The target is a bacterial protein containing a DUF4160 domain. Its site combines a helical surface, a neighboring strand and the C-terminal tail, and the binder is a nanobody.

Target sequence: MPKLYEYFGLIVLFYSNEHEPIHVHGKYQGAESKAEIIIDNGEIADIHYFSLRGKRPMDSKKLKDFKIIVEYFAEEIVQSWIDYFVLHKPVATTKNTQKIRQV

Starting nanobody: EVQLVESGGGLVQPGGSLRLSCAASGFNFSSSAMSWVRQAPGKGLEWVATILGFSGVSDYVDSVKGRFTISRDNAKKSLYLQMNSLRAEDTAVYYCAKVDMPREEIDSRGQGTLVTVSS

Predicted starting complex, target first:
Amino acid sequence: MPKLYEYFGLIVLFYSNEHEPIHVHGKYQGAESKAEIIIDNGEIADIHYFSLRGKRPMDSKKLKDFKIIVEYFAEEIVQSWIDYFVLHKPVATTKNTQKIRQV
Amino acid sequence: EVQLVESGGGLVQPGGSLRLSCAASGFNFSSSAMSWVRQAPGKGLEWVATILGFSGVSDYVDSVKGRFTISRDNAKKSLYLQMNSLRAEDTAVYYCAKVDMPREEIDSRGQGTLVTVSS
């Protein structure tokens, strides 16, 4: 299961299931959330966030970090999903050691 | 073409409030991260606040936390900045900006609206 991003202990990764909308998981110290990226006409139309049954939910600060990462890199996540599941290419992990700069 | 038109600036006393508005057109507003940035007289451009398109998550420069609130209305393609407890150092031209988050760059900004806080 490829890791896409590491951000101050937050791990963002794909699981190996590709039968549903493009999705990515965030994991932090045993807590977990899922983001689904909705594509319409080749463009990102929406992003939905879920807690997972049987998993501890992220606290509000860490969930905020997860949402920032997913929206910050939404188009890269979609491309990485295509590369990995459709084109069978390896994907690299990006390790962020600095806070994402707002502009 | 991307257009961003700021309004709501003016002269206000310290401790006062203003609400800035930005009308956006020519791009997918709902999917775009949006920022307010400002430029004080003789100074460089300073980031003030950002709000995400889908989640509505927001963040602020430390000097305005607790005083300013960024918000958006995706149906009206509008961005807002509620500014409370204004101080002399908040005097600046305020710009509405469309942001390219992965490049950490401003794609477009409007012409700005002047906020003057007199002491």
């Amino acid at each position: 299961m490829p890791k896409l991003y590491e951000y101050f202990g937050l791990i963002v990764l794909f699981y190996s299931n590709e039968h549903e909308p493009i999705h990515v998981h965030g994991k932090y110290q045993g807590a977990e959330s899922k983001a689904e990226i909705i594509i319409d006409n080749g463009e990102i139309a929406d992003i939905h966030y879920f807690s997972l049954r049987g998993k501890r939910p992220m606290d509000s600060k860490k969930l905020k970090d997860f949402k920032i990462i997913v929206e910050y890199f939404a188009e890269e996540i979609v491309q990485s999903w295509i590369d990995y599941f459709v084109l069978h290419k390896p994907v690299a992990t990006t390790k962020n050691t600095q806070k994402i700069r707002q502009v | 073409e991307v257009q961003l038109v700021e309004s709501g600036g003016g002269l206000v006393q310290p401790g006062g409030s203003l609400r800035l508005s930005c009308a956006a057109s020519g791009f997918n507003f709902s999917s775009s991260a949006m920022s307010w940035v400002r430029q004080a007289p003789g100074k460089g451009l300073e980031w003030v606040a950002t709000i995400l398109g889908f989640s509505g998550v927001s963040d602020y420069v430390d000097s305005v936390k607790g005083r300013f609130t960024i918000s958006r209305d995706n149906a009206k393609k509008s961005l807002y900045l509620q500014m409370n407890s204004l101080r002399a150092e908040d005097t600046a031209v305020y710009y509405c900006a469309k942001v390219d988050m992965p490049r950490e760059e401003i794609d477009s900004r409007g012409q700005g609206t002047l906020v003057t806080v007199s002491s």

All structures and binding outcomes here are computed from models of the complex, not measured. Numbering is sequential along each chain rather than by an antibody scheme. Each trial alters the baseline, the best nanobody so far.

## Trial 1: Pro102

Q: What does p.Pro102Val do in CDR3?

A: It is predicted to diminish binding. Proline only grazes target Tyr72, yet the valine variant cannot be placed reliably. So faint a contact explains little; proline may instead help shape the loop.

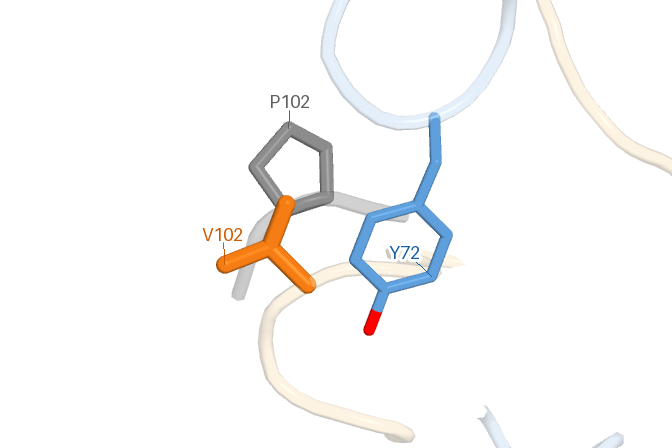
Substitution p.Pro102Val, with the old side chain gray, the new one orange and target Tyr72 blue. The close-ups each come from a single predicted structure, whose polar contacts are dashed; some don't hold up in repeat predictions, and the text doesn't count them.

## Trial 2: Gly53

Q: How does p.Gly53Lys fare in CDR2?

A: It is computed to be unfavorable. The glycine backbone hydrogen-bonds to target Glu71, while lysine yields no dependable arrangement. Despite its complementary charge, lysine may crowd or distort the loop.

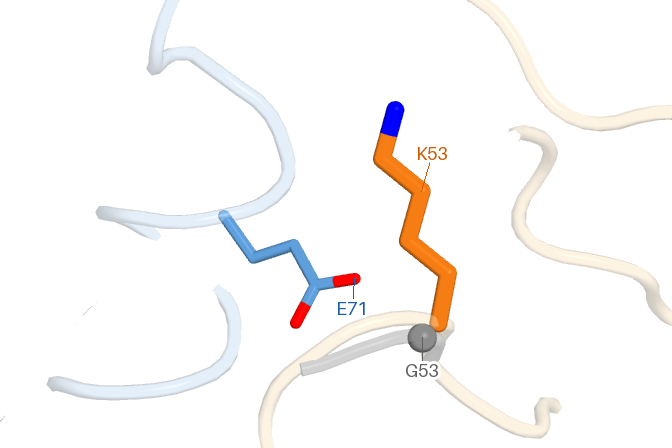
Substitution p.Gly53Lys beside target Glu71.

## Trial 3: Leu52

Q: What follows from p.Leu52Asn in CDR2?

A: The variant is expected to be a weaker binder. Leucine rests against target Ile68 and Glu71, and with asparagine the binding geometry becomes uncertain. A polar amide probably covers this helical patch less well.

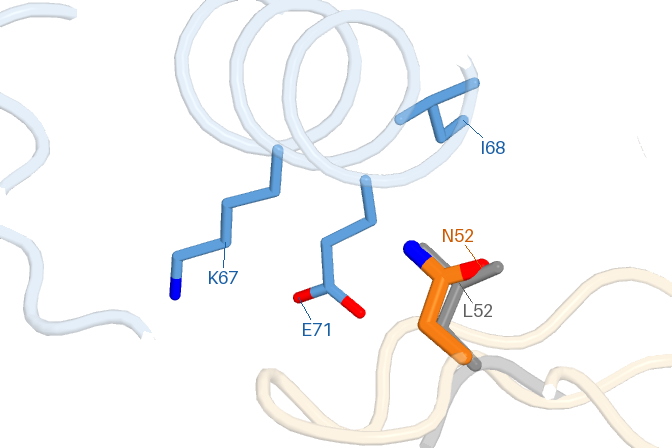
Substitution p.Leu52Asn with target Lys67, Ile68 and Glu71.

## Trial 4: Phe54

Q: How does p.Phe54Met in CDR2 affect the complex?

A: It is predicted to destabilize the complex. Phenylalanine lies against target Glu71 and the strand from Ile44 to Ile47, and its backbone hydrogen-bonds to Glu71. Methionine gives no trustworthy placement, suggesting that a flexible chain replaces the flat ring poorly.

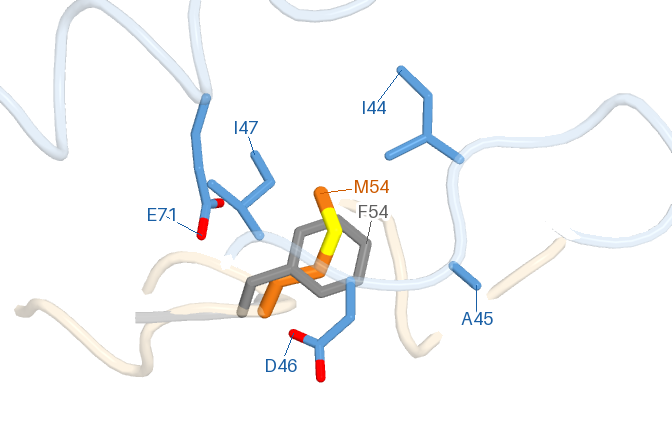
Substitution p.Phe54Met with target Ile44 to Ile47 and Glu71.

## Trial 5: Ser55

Q: What happens with p.Ser55Phe in CDR2?

A: It is predicted to diminish binding sharply. Serine touches target Lys67 and hydrogen-bonds to Glu71 through both backbone and side chain. Phenylalanine leaves the docking unresolved, plausibly because it removes the hydroxyl and adds bulk.

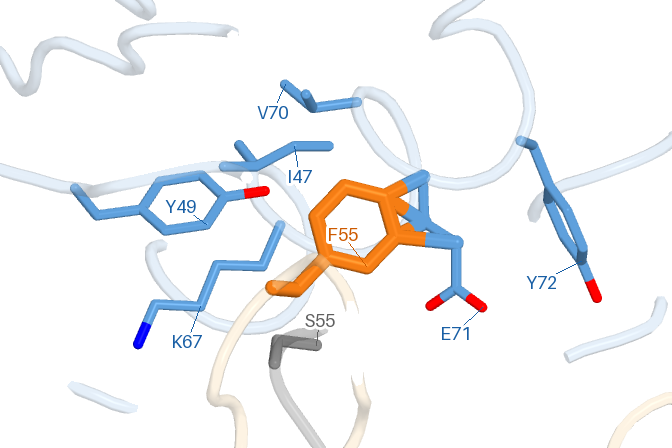
Substitution p.Ser55Phe among target residues including Ile47, Lys67 and Glu71.

## Trial 6: Glu105

Q: What is the effect of p.Glu105Gln in CDR3?

A: Predicted binding is essentially unchanged, and the baseline stays. Both side chains merely brush target Val103, so this charge seems to matter little.

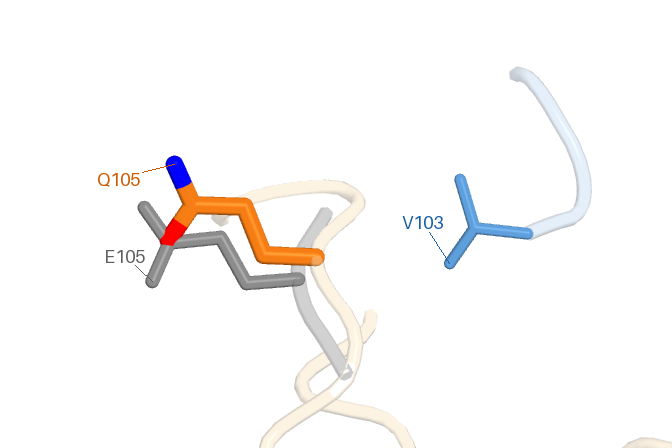
Substitution p.Glu105Gln near target Val103.

## Trial 7: Ser58

Q: How does p.Ser58Asn in CDR2 compare?

A: It is computed to be about neutral and is not kept. Serine's faint contact with target Lys64 becomes a hydrogen bond from the asparagine backbone. An added bond need not bring a net gain.

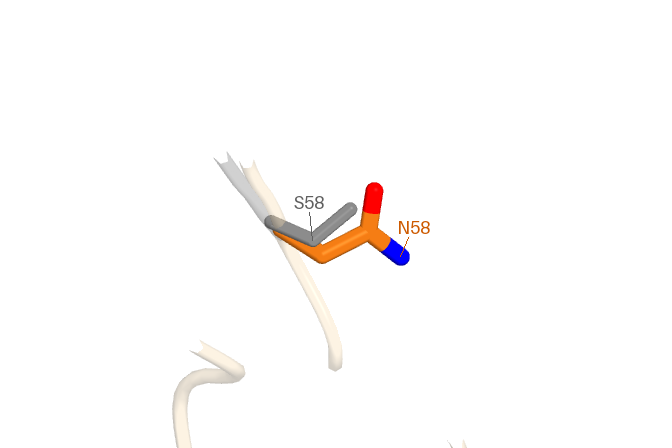
Substitution p.Ser58Asn, with no target residue close enough to draw.

## Trial 8: Phe54

Q: What does p.Phe54Tyr do?

A: The variant is expected to bind about equally well, so phenylalanine stays. Tyrosine loses the contact with target Ala45 but keeps the others, including the backbone bond to Glu71. The shared aromatic ring probably does the work.

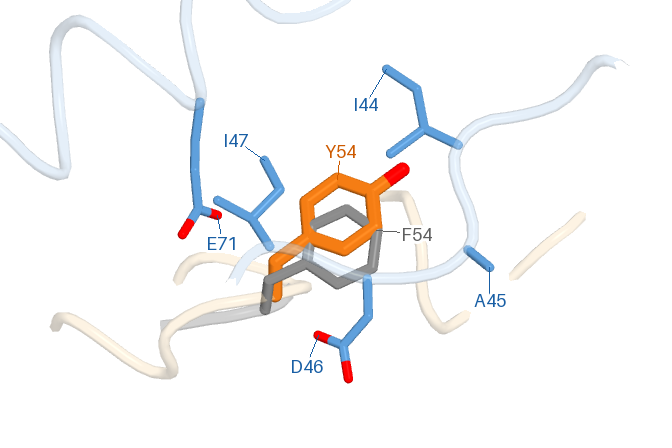
Substitution p.Phe54Tyr beside target Ile44 to Ile47 and Glu71.

## Trial 9: Val57, Asp59 and Val99

Q: What comes of p.Val57Ala/p.Asp59Arg/p.Val99Ile, spanning CDR2 and CDR3?

A: The combination is computed to be highly unfavorable. In the baseline, Val57 meets target Lys64, Lys67 and Ile68, Asp59 skims target Gln102, and Val99 touches target Val103. The variant has no reliable placement. Lost helix coverage or the reversed charge could be responsible, but no substitution is isolated.

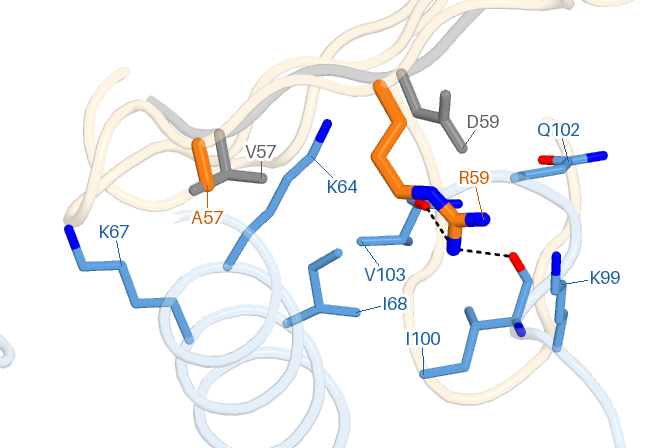
Substitutions p.Val57Ala/p.Asp59Arg with target residues including Lys64, Ile68, Lys99 and Gln102.

## Trial 10: Ser55

Q: How does p.Ser55His fare?

A: A much weaker binder is expected. Serine's bonds to target Glu71 give way to an uncertain interface. Histidine can donate a hydrogen bond, so its resemblance in outcome to phenylalanine suggests that size or geometry matters here.

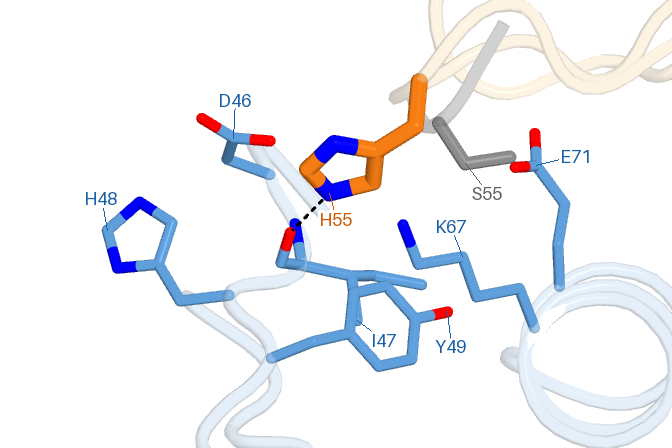
Substitution p.Ser55His with target residues including Ile47, Lys67 and Glu71.

## Trial 11: Phe54

Q: What happens with p.Phe54Val?

A: It is predicted to destabilize the complex severely. No convincing arrangement replaces the ring's contacts with the target strand and Glu71. Short, branched valine probably spans that gap even less well than methionine.

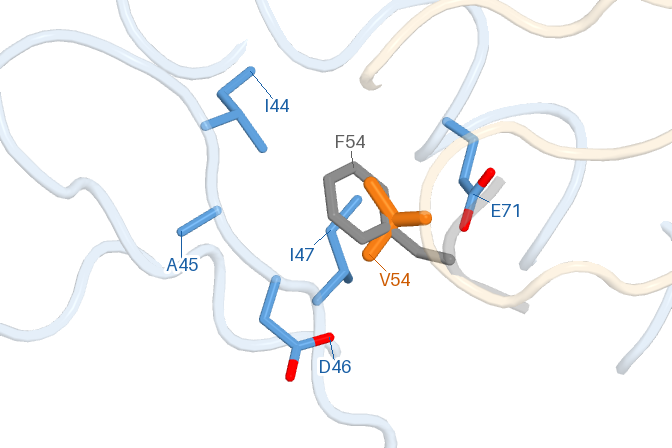
Substitution p.Phe54Val with target Ile44 to Ile47 and Glu71.

## Trial 12: Leu52

Q: What is the effect of p.Leu52Asp?

A: It is computed to be strongly unfavorable. Leucine covers target Ile68 and Glu71, whereas the aspartate variant cannot be positioned with confidence. Like asparagine, it sacrifices nonpolar surface, and repulsion from Glu71 may explain the larger penalty.

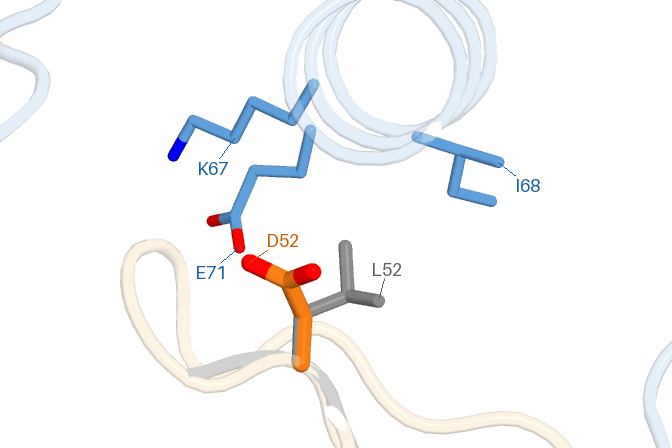
Substitution p.Leu52Asp laid onto the earlier design's pose, with target Lys67, Ile68 and Glu71.

## Trial 13: Val57

Q: What follows from p.Val57Ile?

A: It is predicted to boost binding and enters the baseline. Isoleucine meets the same target residues, Lys64, Lys67 and Ile68, and its extra carbon may fit their nonpolar portions more snugly.

Contacts also shift elsewhere, complicating the explanation. Binder Asn28 gains hydrogen bonds to target Glu43 and the Ile44 backbone. Binder Ser35 and Glu104 lose their bonds to the target backbone at Val103 and Arg101, respectively, and binder Ser55 leaves target Lys67.

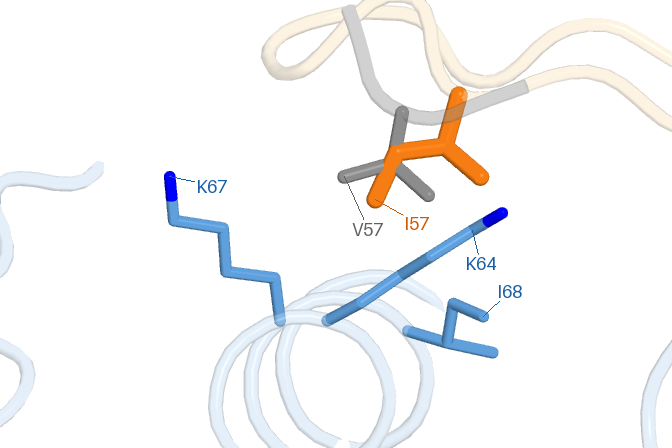
Substitution p.Val57Ile with target Lys64, Lys67 and Ile68.

## Trial 14: Glu104

Q: How does p.Glu104Asp in CDR3 compare?

A: The variant is expected to be a stronger binder and becomes the baseline. Like glutamate, aspartate touches and hydrogen-bonds to target Tyr72. It also contacts target Arg101 and bonds to its backbone, so the shorter chain may sit more comfortably beside the tail.

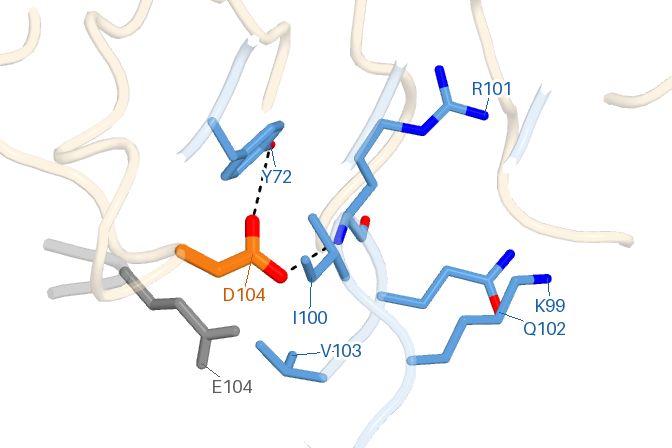
Substitution p.Glu104Asp with target Tyr72 and Lys99 to Val103.

## Trial 15: Asn28, Val99 and Asp104

Q: What comes of p.Asn28Arg/p.Val99Ile/p.Asp104Gln, spanning CDR1 and CDR3?

A: Together they are predicted to stabilize the complex, and all are carried forward. Arg28 replaces a hydrogen bond to target Glu43 with a salt bridge. Position 99 shifts from target Tyr72, its partner in the baseline, to Val103. Gln104 still touches target Tyr72 but gives up aspartate's hydrogen bonds and Arg101 contact. The new pairings may outweigh those losses, though no single substitution can be credited.

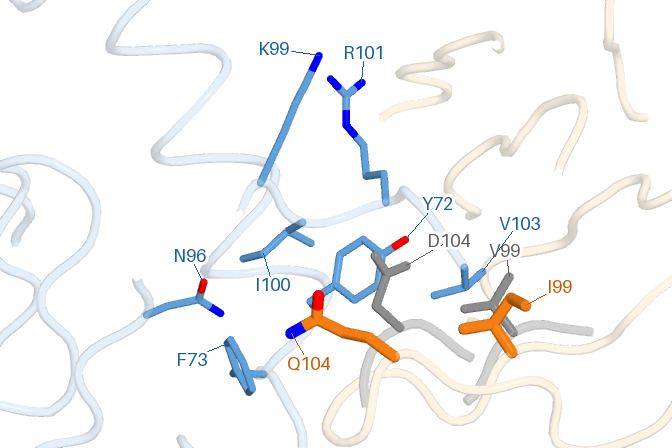
Substitutions p.Val99Ile/p.Asp104Gln with target residues including Tyr72, Arg101 and Val103.

## Trial 16: Leu52, Met101 and Gln104

Q: What does p.Leu52Asn/p.Met101Val/p.Gln104Val do across CDR2 and CDR3?

A: It is predicted to diminish binding greatly, so the baseline stands. All three original residues touch target Tyr72; Leu52 also meets target Ile68 and Glu71, and Met101 meets that same glutamate. The variant's placement is unresolved. Asn52 was already unfavorable alone, and the shorter valines may further uncover the tyrosine, but their shares are unknown.

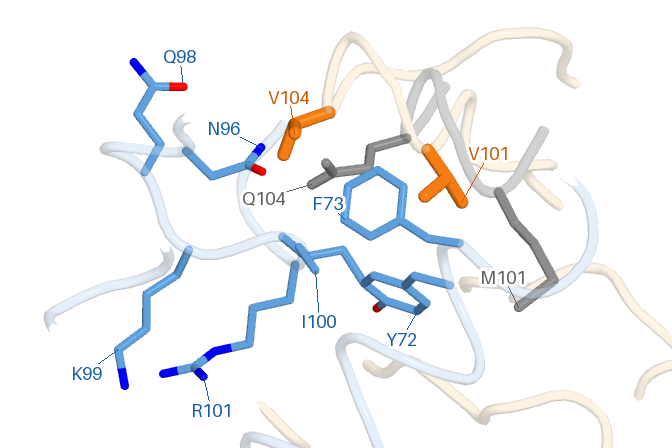
Substitutions p.Met101Val/p.Gln104Val with target residues including Tyr72, Phe73 and Arg101.

## The resulting design

The best design comes from trial 15 and carries p.Asn28Arg/p.Val57Ile/p.Val99Ile/p.Glu104Gln relative to the start. It is expected to be a much stronger binder than the starting nanobody, with moderate confidence in its modeled interface.

Final sequence: EVQLVESGGGLVQPGGSLRLSCAASGFRFSSSAMSWVRQAPGKGLEWVATILGFSGISDYVDSVKGRFTISRDNAKKSLYLQMNSLRAEDTAVYYCAKIDMPRQEIDSRGQGTLVTVSS

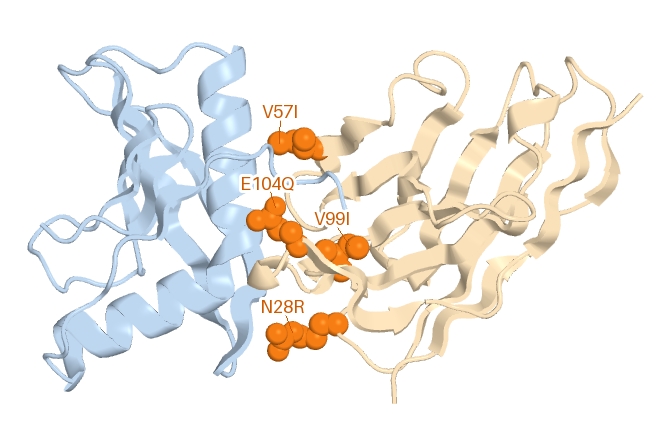
The final complex, with the target pale blue, the binder pale orange and side chains that differ from the start as orange spheres.

The predictions favor a CDR2 built around target Glu71: nonpolar Leu52, Gly53, an aromatic phenylalanine or tyrosine at 54, and small, hydrogen-bonding Ser55. At binder position 57, they prefer isoleucine to valine against the helix.

Around this core, binder Met101 and Gln104 cover target Tyr72, and binder Pro102 meets target Glu76. Binder Trp47 and Ile99 lie against the tail, where binder Asp59 pairs with target Lys99. Aspartate is favored over glutamate at 104, while Arg28, facing target Glu43, is supported only together with Ile99 and Gln104.

In the binder, the predictions argue against asparagine or aspartate at 52, lysine at 53, nonaromatic replacements at 54, bulky rings at 55 and valine at 102.